Minibinder variants against a DUF3572 family protein

An arginine stands out at this binding site, its long, charged side chain next to a stretch of helical surface rich in leucine and alanine. The site belongs to the target, a DUF3572 family protein from Pseudomonadota, and the sequence shown may be one domain of it.

Target sequence: MAEKPGRTSAEVAEIVAIRALAFLAGDPERLGQFLSESGIGPQTLRTAATDPRFLAGVLDFIVRDDATVKAFSDFSQFPPPTIAAACEALGGNVHG

The starting design is a 64-residue minibinder that meets the target with two helices: SKEEIKELMREQIKENDKKFDAVLEAMDEEANRPGGSEEKLKQAALYIIKLLIANFTLRLLIAQ

Predicted starting complex, target first:
């Protein structure tokens, strides 16, 4: 968890989501599952990655499964409550 | 200056986008080759994900 003053909950959530993408990059089985469930292939990856909801989708995939949340928590050092809050912040973000 | 640093970050984003497009093209060619290498496709996919991570991070830093 970042303790630096001045960061918003949205900034923290984006940081968590970027770490989640790094976690998937080191876990090919889960990365493949995320891409498959999202319908993302080489031909659509650029379009998907420019969608403002892309990072929210990464966290949503992770929080669906308790084992995945635990593995990501171990990788990132973010506690599971922090991960859950980040998912809600990006999924509930009013900017669109 | 801060603005000079942000401009360097924007230039890096452009470079990463060019690399992204080049790797996507190479992946498409490899996927269509008879006997194409699954390992090459896997490594290309991981490299693309690293480019995405870099660009997301750069955009976050610029927004500060």
């Amino acid at each position: 968890m970042a303790e630096k003053p001045g960061r918003t909950s949205a900034e923290v959530a984006e940081i968590v989501a970027i770490r989640a993408l790094a976690f998937l990059a080191g876990d090919p089985e889960r990365l493949g599952q995320f891409l498959s469930e999202s319908g993302i292939g080489p031909q659509t990856l650029r379009t998907a990655a420019t969608d403002p909801r892309f990072l929210a989708g990464v966290l949503d995939f992770i929080v669906r499964d308790d084992a995945t949340v635990k593995a990501f928590s171990d990788f990132s050092q973010f506690p599971p409550p922090t991960i859950a809050a980040a998912c809600e912040a990006l999924g509930g973000n009013v900017h669109g | 200056s801060k603005e000079e640093i942000k401009e360097l970050m924007r230039e890096q984003i452009k470079e990463n986008d060019k690399k992204f497009d080049a790797v996507l093209e190479a992946m498409d060619e490899e996927a269509n080759r008879p006997g194409g290498s699954e390992e090459k496709l896997k490594q290309a996919a991981l490299y693309i994900i690293k480019l995405l991570i870099a660009n997301f991070t750069l955009r976050l830093l610029i927004a500060q």

All structures and binding outcomes here are computed predictions, not measurements. Each candidate is made from and compared with the parent sequence, the best design up to that point, and every substitution is in the binder.

1. What happens on changing Phe56 to Ile? The ring, on the binder's second helix, rests against target Ile18, Leu21, Phe54 and Leu55. The candidate ranks lower, with no reliable placement on the target. Isoleucine is also hydrophobic, but probably lacks the reach and broad face needed to cover this patch.

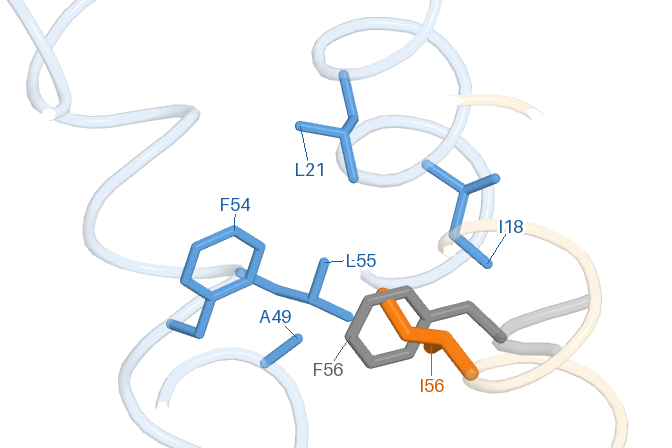
Phe56 to Ile, with the old side chain in gray, the new one in orange, and target Ile18, Leu21, Phe54 and Leu55 in blue. These views use one predicted model apiece and draw its polar contacts as dashes; a bond that most other predictions lack is treated as absent in the text.

2. How do Lys42 to Met, Ile48 to Leu and Ile49 to Gln fare together? On the second helix, Lys42 has no steady partner, Ile48 touches target Leu45, and Ile49 meets target Leu21, Ala25 and Leu31. The combination ranks worse, and its bound position is uncertain. A polar amide among nonpolar residues is a plausible cause, though the substitutions cannot be judged separately.

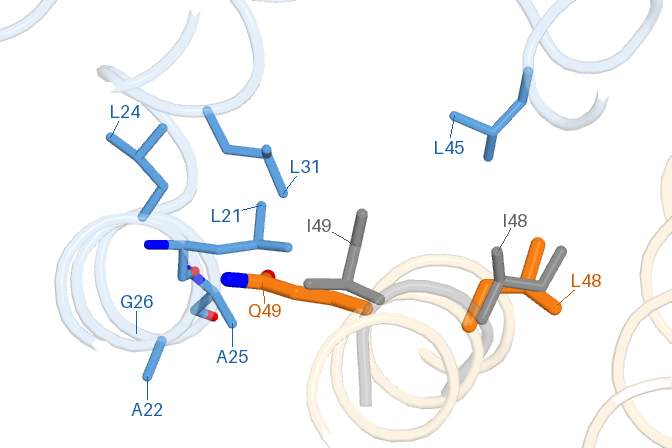
Ile49 to Gln and Ile48 to Leu, overlaid on the parent's pose near target Leu21, Ala25, Leu31 and Leu45.

3. What follows from Asp28 to His, Ile49 to Glu and Thr57 to Leu? Asp28, on the first helix, hydrogen-bonds to target Gln43, while Ile49 lies against target Leu21, Ala25 and Leu31, and Thr57 grazes target Ile18. This candidate ranks lower and yields no dependable complex. Burying a charge at binder position 49 may be costly, as may disturbing the hydrogen bond.

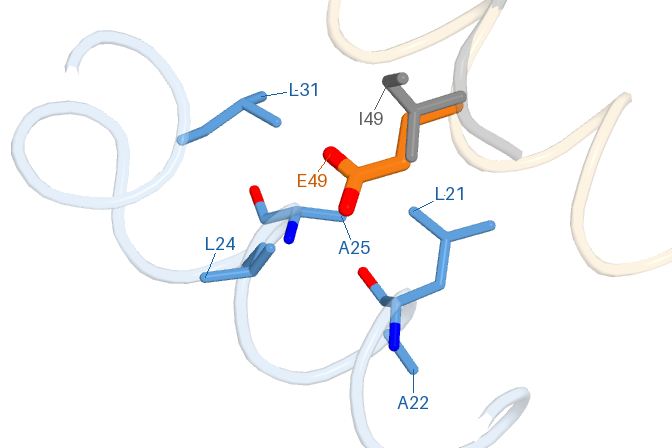
Ile49 to Glu, superimposed on the parent's pose beside target Leu21, Ala25 and Leu31.

4. What about Asp28 to Leu, Ile53 to Leu and Leu60 to Lys? Asp28 bonds to target Gln43, Ile53 sits against target Leu21 and Ala22, and Leu60 brushes target Glu14, Ile15 and Ile18. The result ranks worse, without a trustworthy binding arrangement. It removes a hydrogen-bonding group, reshapes a packed side chain and adds a charge, any of which could be responsible.

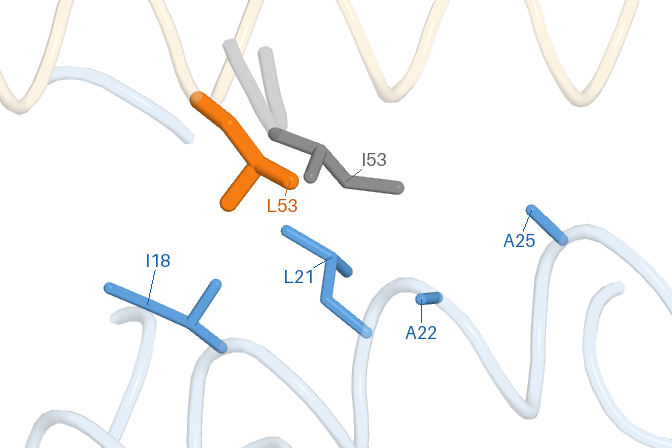
Ile53 to Leu, with target Ile18, Leu21, Ala22 and Ala25.

5. Does changing Ile49 to Val matter? This trims a carbon from the side chain facing target Leu21, Ala25 and Leu31. The candidate ranks about the same, so the parent sequence stays. Valine keeps only Leu31, but binder Met27 and Ile48 now reach target Pro42, and binder Phe56 reaches target Ala49. Small adjustments elsewhere may offset the lost packing.

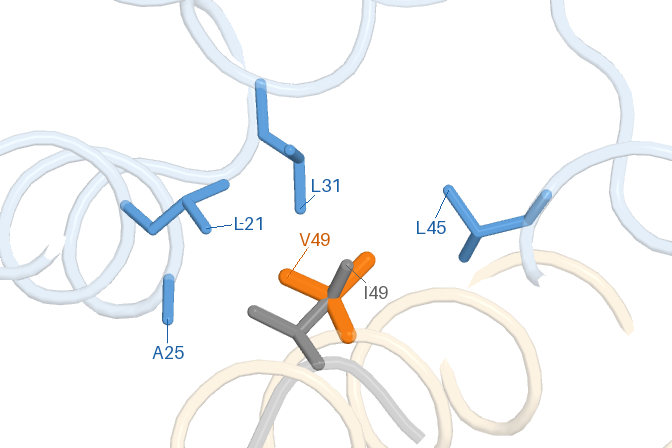
Ile49 to Val among target Leu21, Ala25, Leu31 and Leu45.

6. What is the effect of Ala45 to Ile? This second-helix alanine makes no consistent contact with the target. The candidate ranks far better and becomes the parent sequence. Isoleucine only lightly touches target Leu31 and Leu35, while binder Met27 gains target Pro42 and binder Leu60 gains target Ile15. Its own contacts hardly explain so large a gain, but the extra nonpolar bulk may help seat the whole binder.

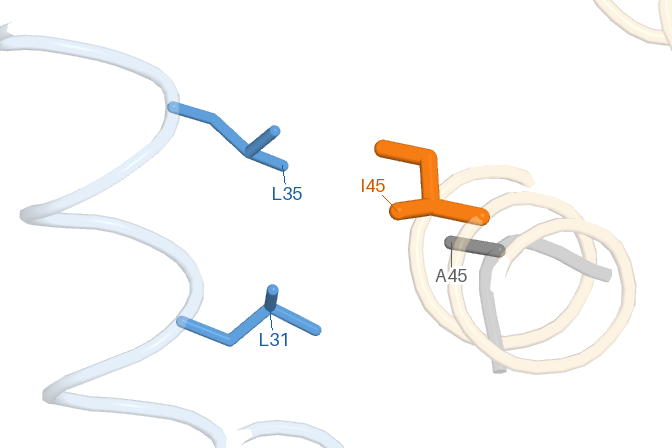
Ala45 to Ile beside target Leu31 and Leu35.

7. How does the design respond to Leu46 to Ala? The leucine, next along the second helix, leans on target Ala25. The shortened version ranks lower. Alanine just skims target Ala25 and Leu31, and other contacts shift: binder Ile49, for example, trades target Leu21 for Leu45. A larger side chain probably covers this part of the site more fully.

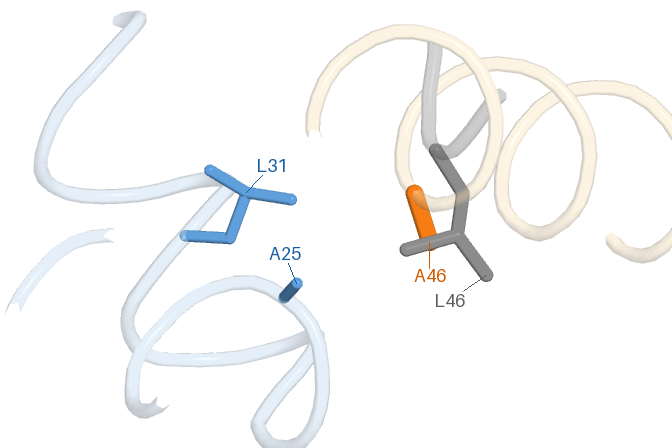
Leu46 to Ala near target Ala25 and Leu31.

8. Where do Asp17 to Gln, Met27 to Ile and Ile49 to Leu leave the design? Asp17 grazes target Arg46, Met27 rests on target Pro42, and Ile49 contacts target Leu21 and Leu31. It ranks far worse and cannot be placed with confidence. Losing a negative charge near the arginine could contribute, as could the altered branching of either hydrophobic side chain.

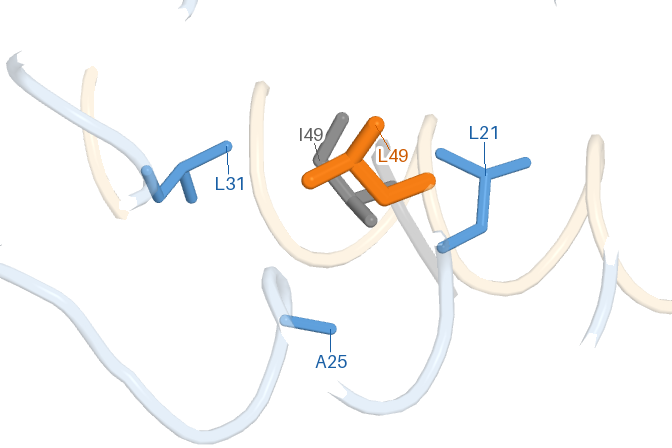
Ile49 to Leu, shown with target Leu21, Ala25 and Leu31.

9. What comes of Met27 to Tyr, Ile49 to Val and Ile53 to Val? Met27 touches target Pro42, Ile49 meets target Leu21 and Leu31, and Ile53 meets target Leu21 and Ala22. This candidate ranks higher, and all three substitutions enter the parent sequence. Each new residue keeps those partners, and Val49 adds target Ala25. Binder Ile45 and Ile48 gain target Pro42 and binder Lys50 gains target Ala25, while binder Leu24 leaves target Leu45. Aromatic rings often stack well on proline, which may help here, but no single substitution can take the credit.

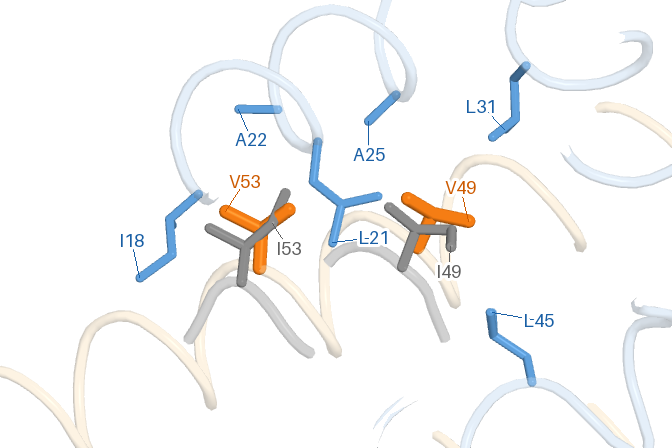
Ile49 to Val and Ile53 to Val, with target Leu21, Ala22, Ala25 and Leu31.

10. How does Val53 to Glu compare? The valine lies against target Leu21 and Ala22. Glutamate ranks worse, although it touches the same residues. The likely cost is chemical: a carboxylate gives up some surrounding water, and these nonpolar side chains offer nothing in exchange.

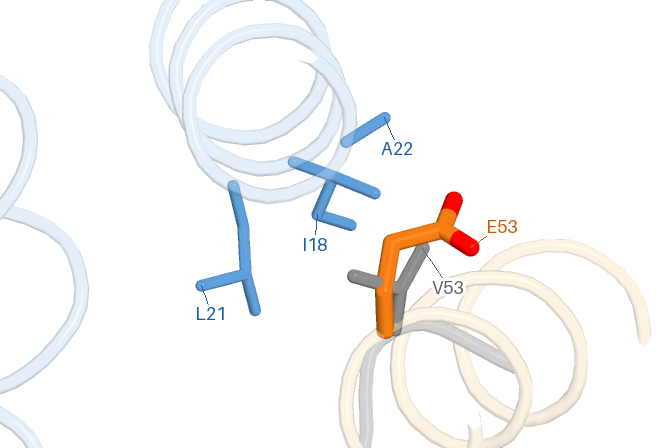
Val53 to Glu next to target Ile18, Leu21 and Ala22.

11. What does Leu52 to Lys do? This second-helix leucine nestles among target Leu21, Leu45, Ala49 and Phe54. The candidate ranks far lower, and no convincing complex emerges. Lysine's charged tip would probably be stranded in this hydrophobic patch.

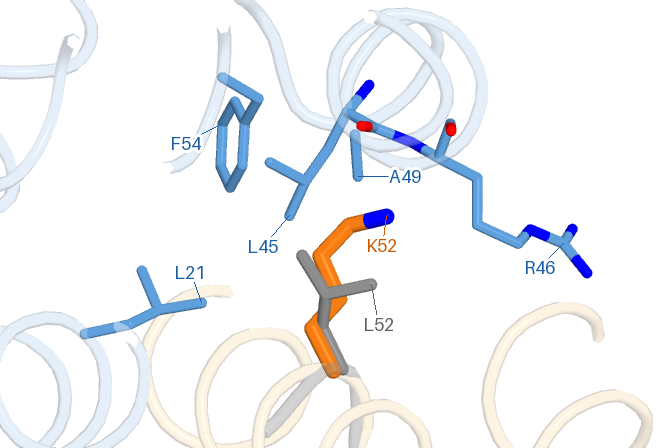
Leu52 to Lys, overlaid on the parent's pose with target Leu21, Leu45, Arg46, Ala49 and Phe54.

12. Does Tyr27 to Thr make a difference? The tyrosine, on the first helix, lies on target Pro42. With threonine the design ranks worse. The proline contact survives, but binder Phe20, Ile48 and Leu52 lose target Leu45, Pro42 and Leu21, respectively. This suggests that the large ring supports packing beyond its own position.

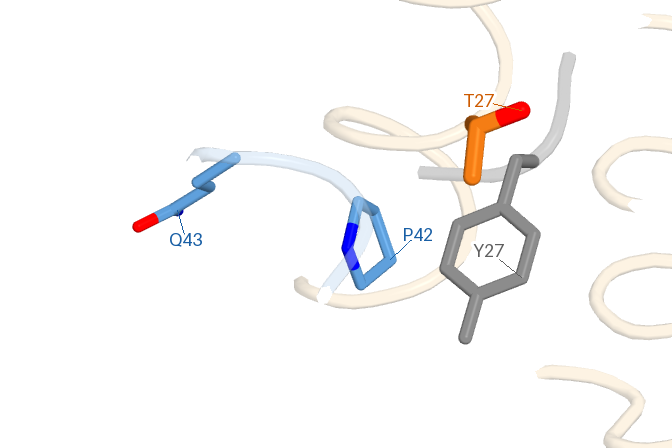
Tyr27 to Thr beside target Pro42 and Gln43.

13. How does Leu52 to Ile turn out? Leucine's partners are target Leu21, Leu45, Ala49 and Phe54. The two designs rank about level, and the parent sequence is retained. Isoleucine holds only Leu45 and Ala49, so a nonpolar side chain here apparently need not reach the whole patch.

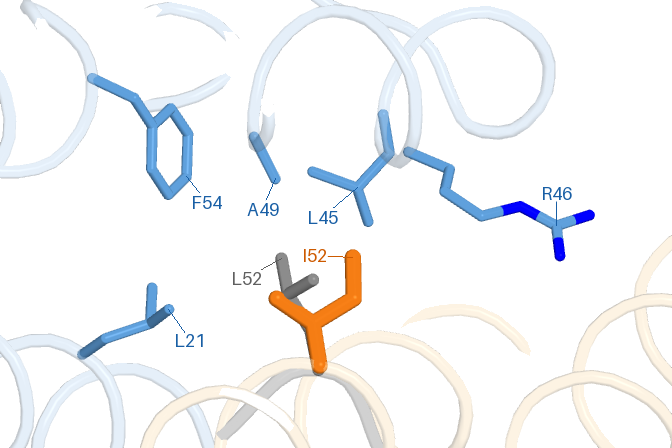
Leu52 to Ile among target Leu21, Leu45, Ala49 and Phe54.

14. What results from Asp17 to Gly, Ile45 to Val and Leu46 to Phe? In the parent sequence, Asp17 forms a salt bridge with target Arg46, Ile45 touches target Pro42, and Leu46 touches target Pro28. The set ranks lower. Glycine offers the arginine only a backbone hydrogen bond, valine keeps Pro42, and phenylalanine adds target Leu31, while binder Leu52 loses target Leu21 and Phe54. The missing salt bridge, glycine's tendency to loosen helices and the altered packing are all possible causes.

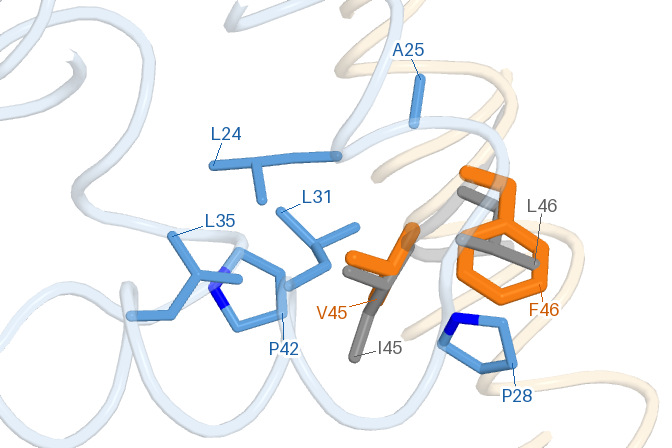
Leu46 to Phe and Ile45 to Val, with target Pro28, Leu31, Leu35 and Pro42.

15. What if the substitution is Leu52 to Val? The leucine spans target Leu21, Leu45, Ala49 and Phe54. The ranking is essentially unchanged, and leucine stays. Valine retains just Leu45, which suggests that nonpolar character matters more here than extensive contact.

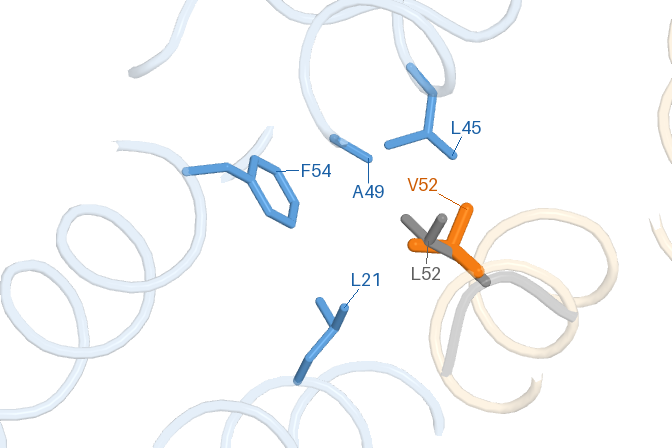
Leu52 to Val near target Leu21, Leu45, Ala49 and Phe54.

16. How does Phe20 to Gln fare? This first-helix ring lies against target Leu45 and Arg46. The candidate ranks about the same and is not carried forward. Glutamine rests on the arginine and hydrogen-bonds to it, while binder Leu24 and Ile48 lose target Pro42 and binder Leu52 loses target Leu21. The new polar bond may balance the reduced packing.

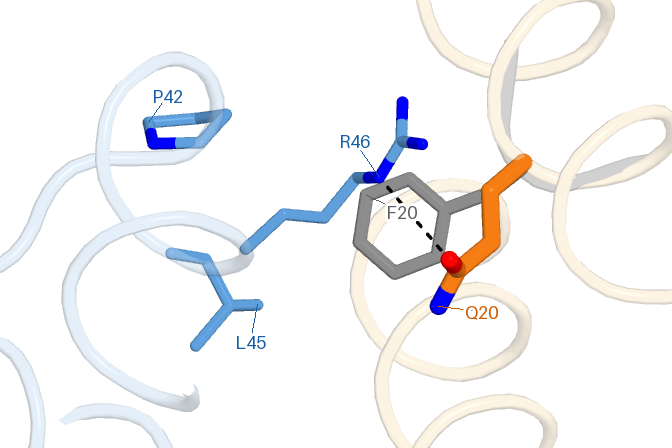
Phe20 to Gln, with target Pro42, Leu45 and Arg46.

17. And what of Phe20 to Glu? It replaces the same ring against target Leu45 and Arg46. The design ranks on a par with the parent sequence, which is kept. Glutamate lies along the arginine and forms a salt bridge with it, and binder Asp17 also packs there, but binder Ile48 loses target Pro42 and Leu45. Charge pairing seems to compensate for hydrophobic contact without a net gain.

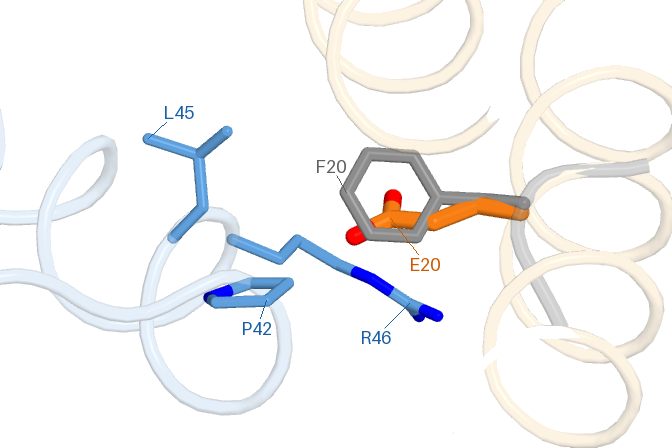
Phe20 to Glu beside target Pro42, Leu45 and Arg46.

18. Where does Ile48 to Met rank? The isoleucine, on the second helix, presses against target Pro42 and Leu45. Methionine ranks better and joins the parent sequence. It only brushes those residues, and binder Leu52 loses target Leu21 and Phe54, so the contacts do not explain the gain. A flexible, unbranched side chain may simply sit more comfortably in the helix.

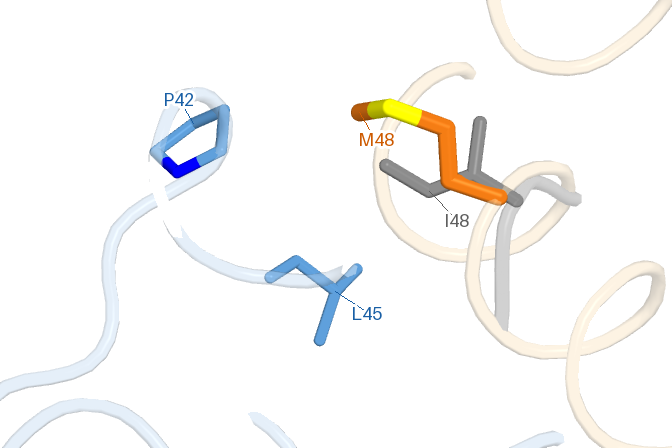
Ile48 to Met near target Pro42 and Leu45.

19. What happens with Leu52 to Phe? The leucine now touches target Leu45 and Ala49. The candidate ranks far worse. The ring keeps these partners and adds target Leu21, Arg46 and Phe54, and binder Met48 gains target Pro42, but binder Leu60 loses target Ile18. Since isoleucine and valine are tolerated in the previous parent sequence, the ring is probably too bulky to sit here without strain.

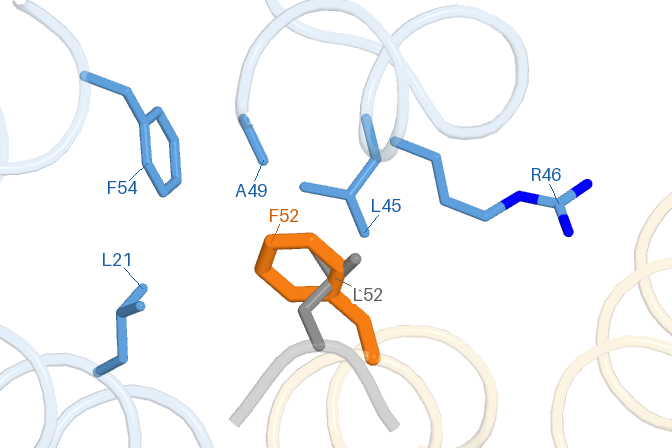
Leu52 to Phe among target Leu21, Leu45, Arg46, Ala49 and Phe54.

The best design overall is candidate 18, which ranks far higher than the start and has a confidently predicted interface. It carries Met27 to Tyr, Ala45 to Ile, Ile48 to Met, Ile49 to Val and Ile53 to Val.

Final sequence: SKEEIKELMREQIKENDKKFDAVLEAYDEEANRPGGSEEKLKQAILYMVKLLVANFTLRLLIAQ

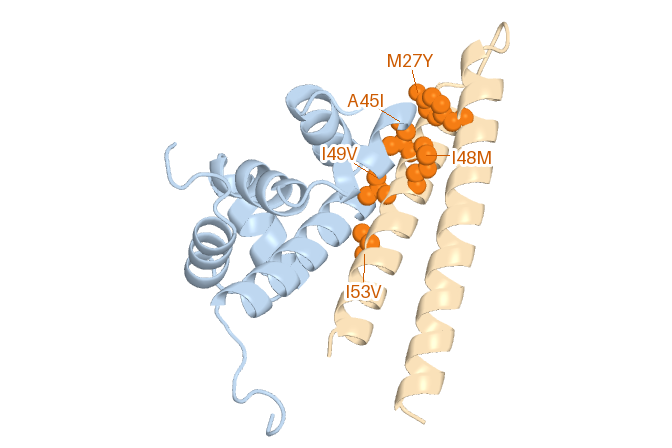
The final complex, with the target in pale blue, the binder in pale orange, and side chains that differ from the start as orange spheres.

For this target, the predictions favor a second helix with a nonpolar face of carefully sized side chains. Binder Phe56 covers the patch around target Ile18, Leu21, Phe54 and Leu55, while valines at binder positions 49 and 53 suffice against target Leu21 and its neighbors. In the binder, isoleucine is strongly preferred to alanine at 45, leucine to alanine more modestly at 46, and methionine to isoleucine at 48. Position 52 accepts leucine, isoleucine or valine.

On the first helix, the favored design sets Tyr27 on target Pro42, pairs Asp17 and Asp21 with target Arg46, and bonds Asp28 to target Gln43, although the aspartates are never tested alone. Binder position 20 can meet the arginine with phenylalanine, glutamine or glutamate. The predictions argue against charge at binder positions 52 and 53, an aromatic ring at 52, and the smaller side chains tried singly at 27, 46 and 56. On the weaker evidence of combined substitutions, they also disfavor polar residues at 49.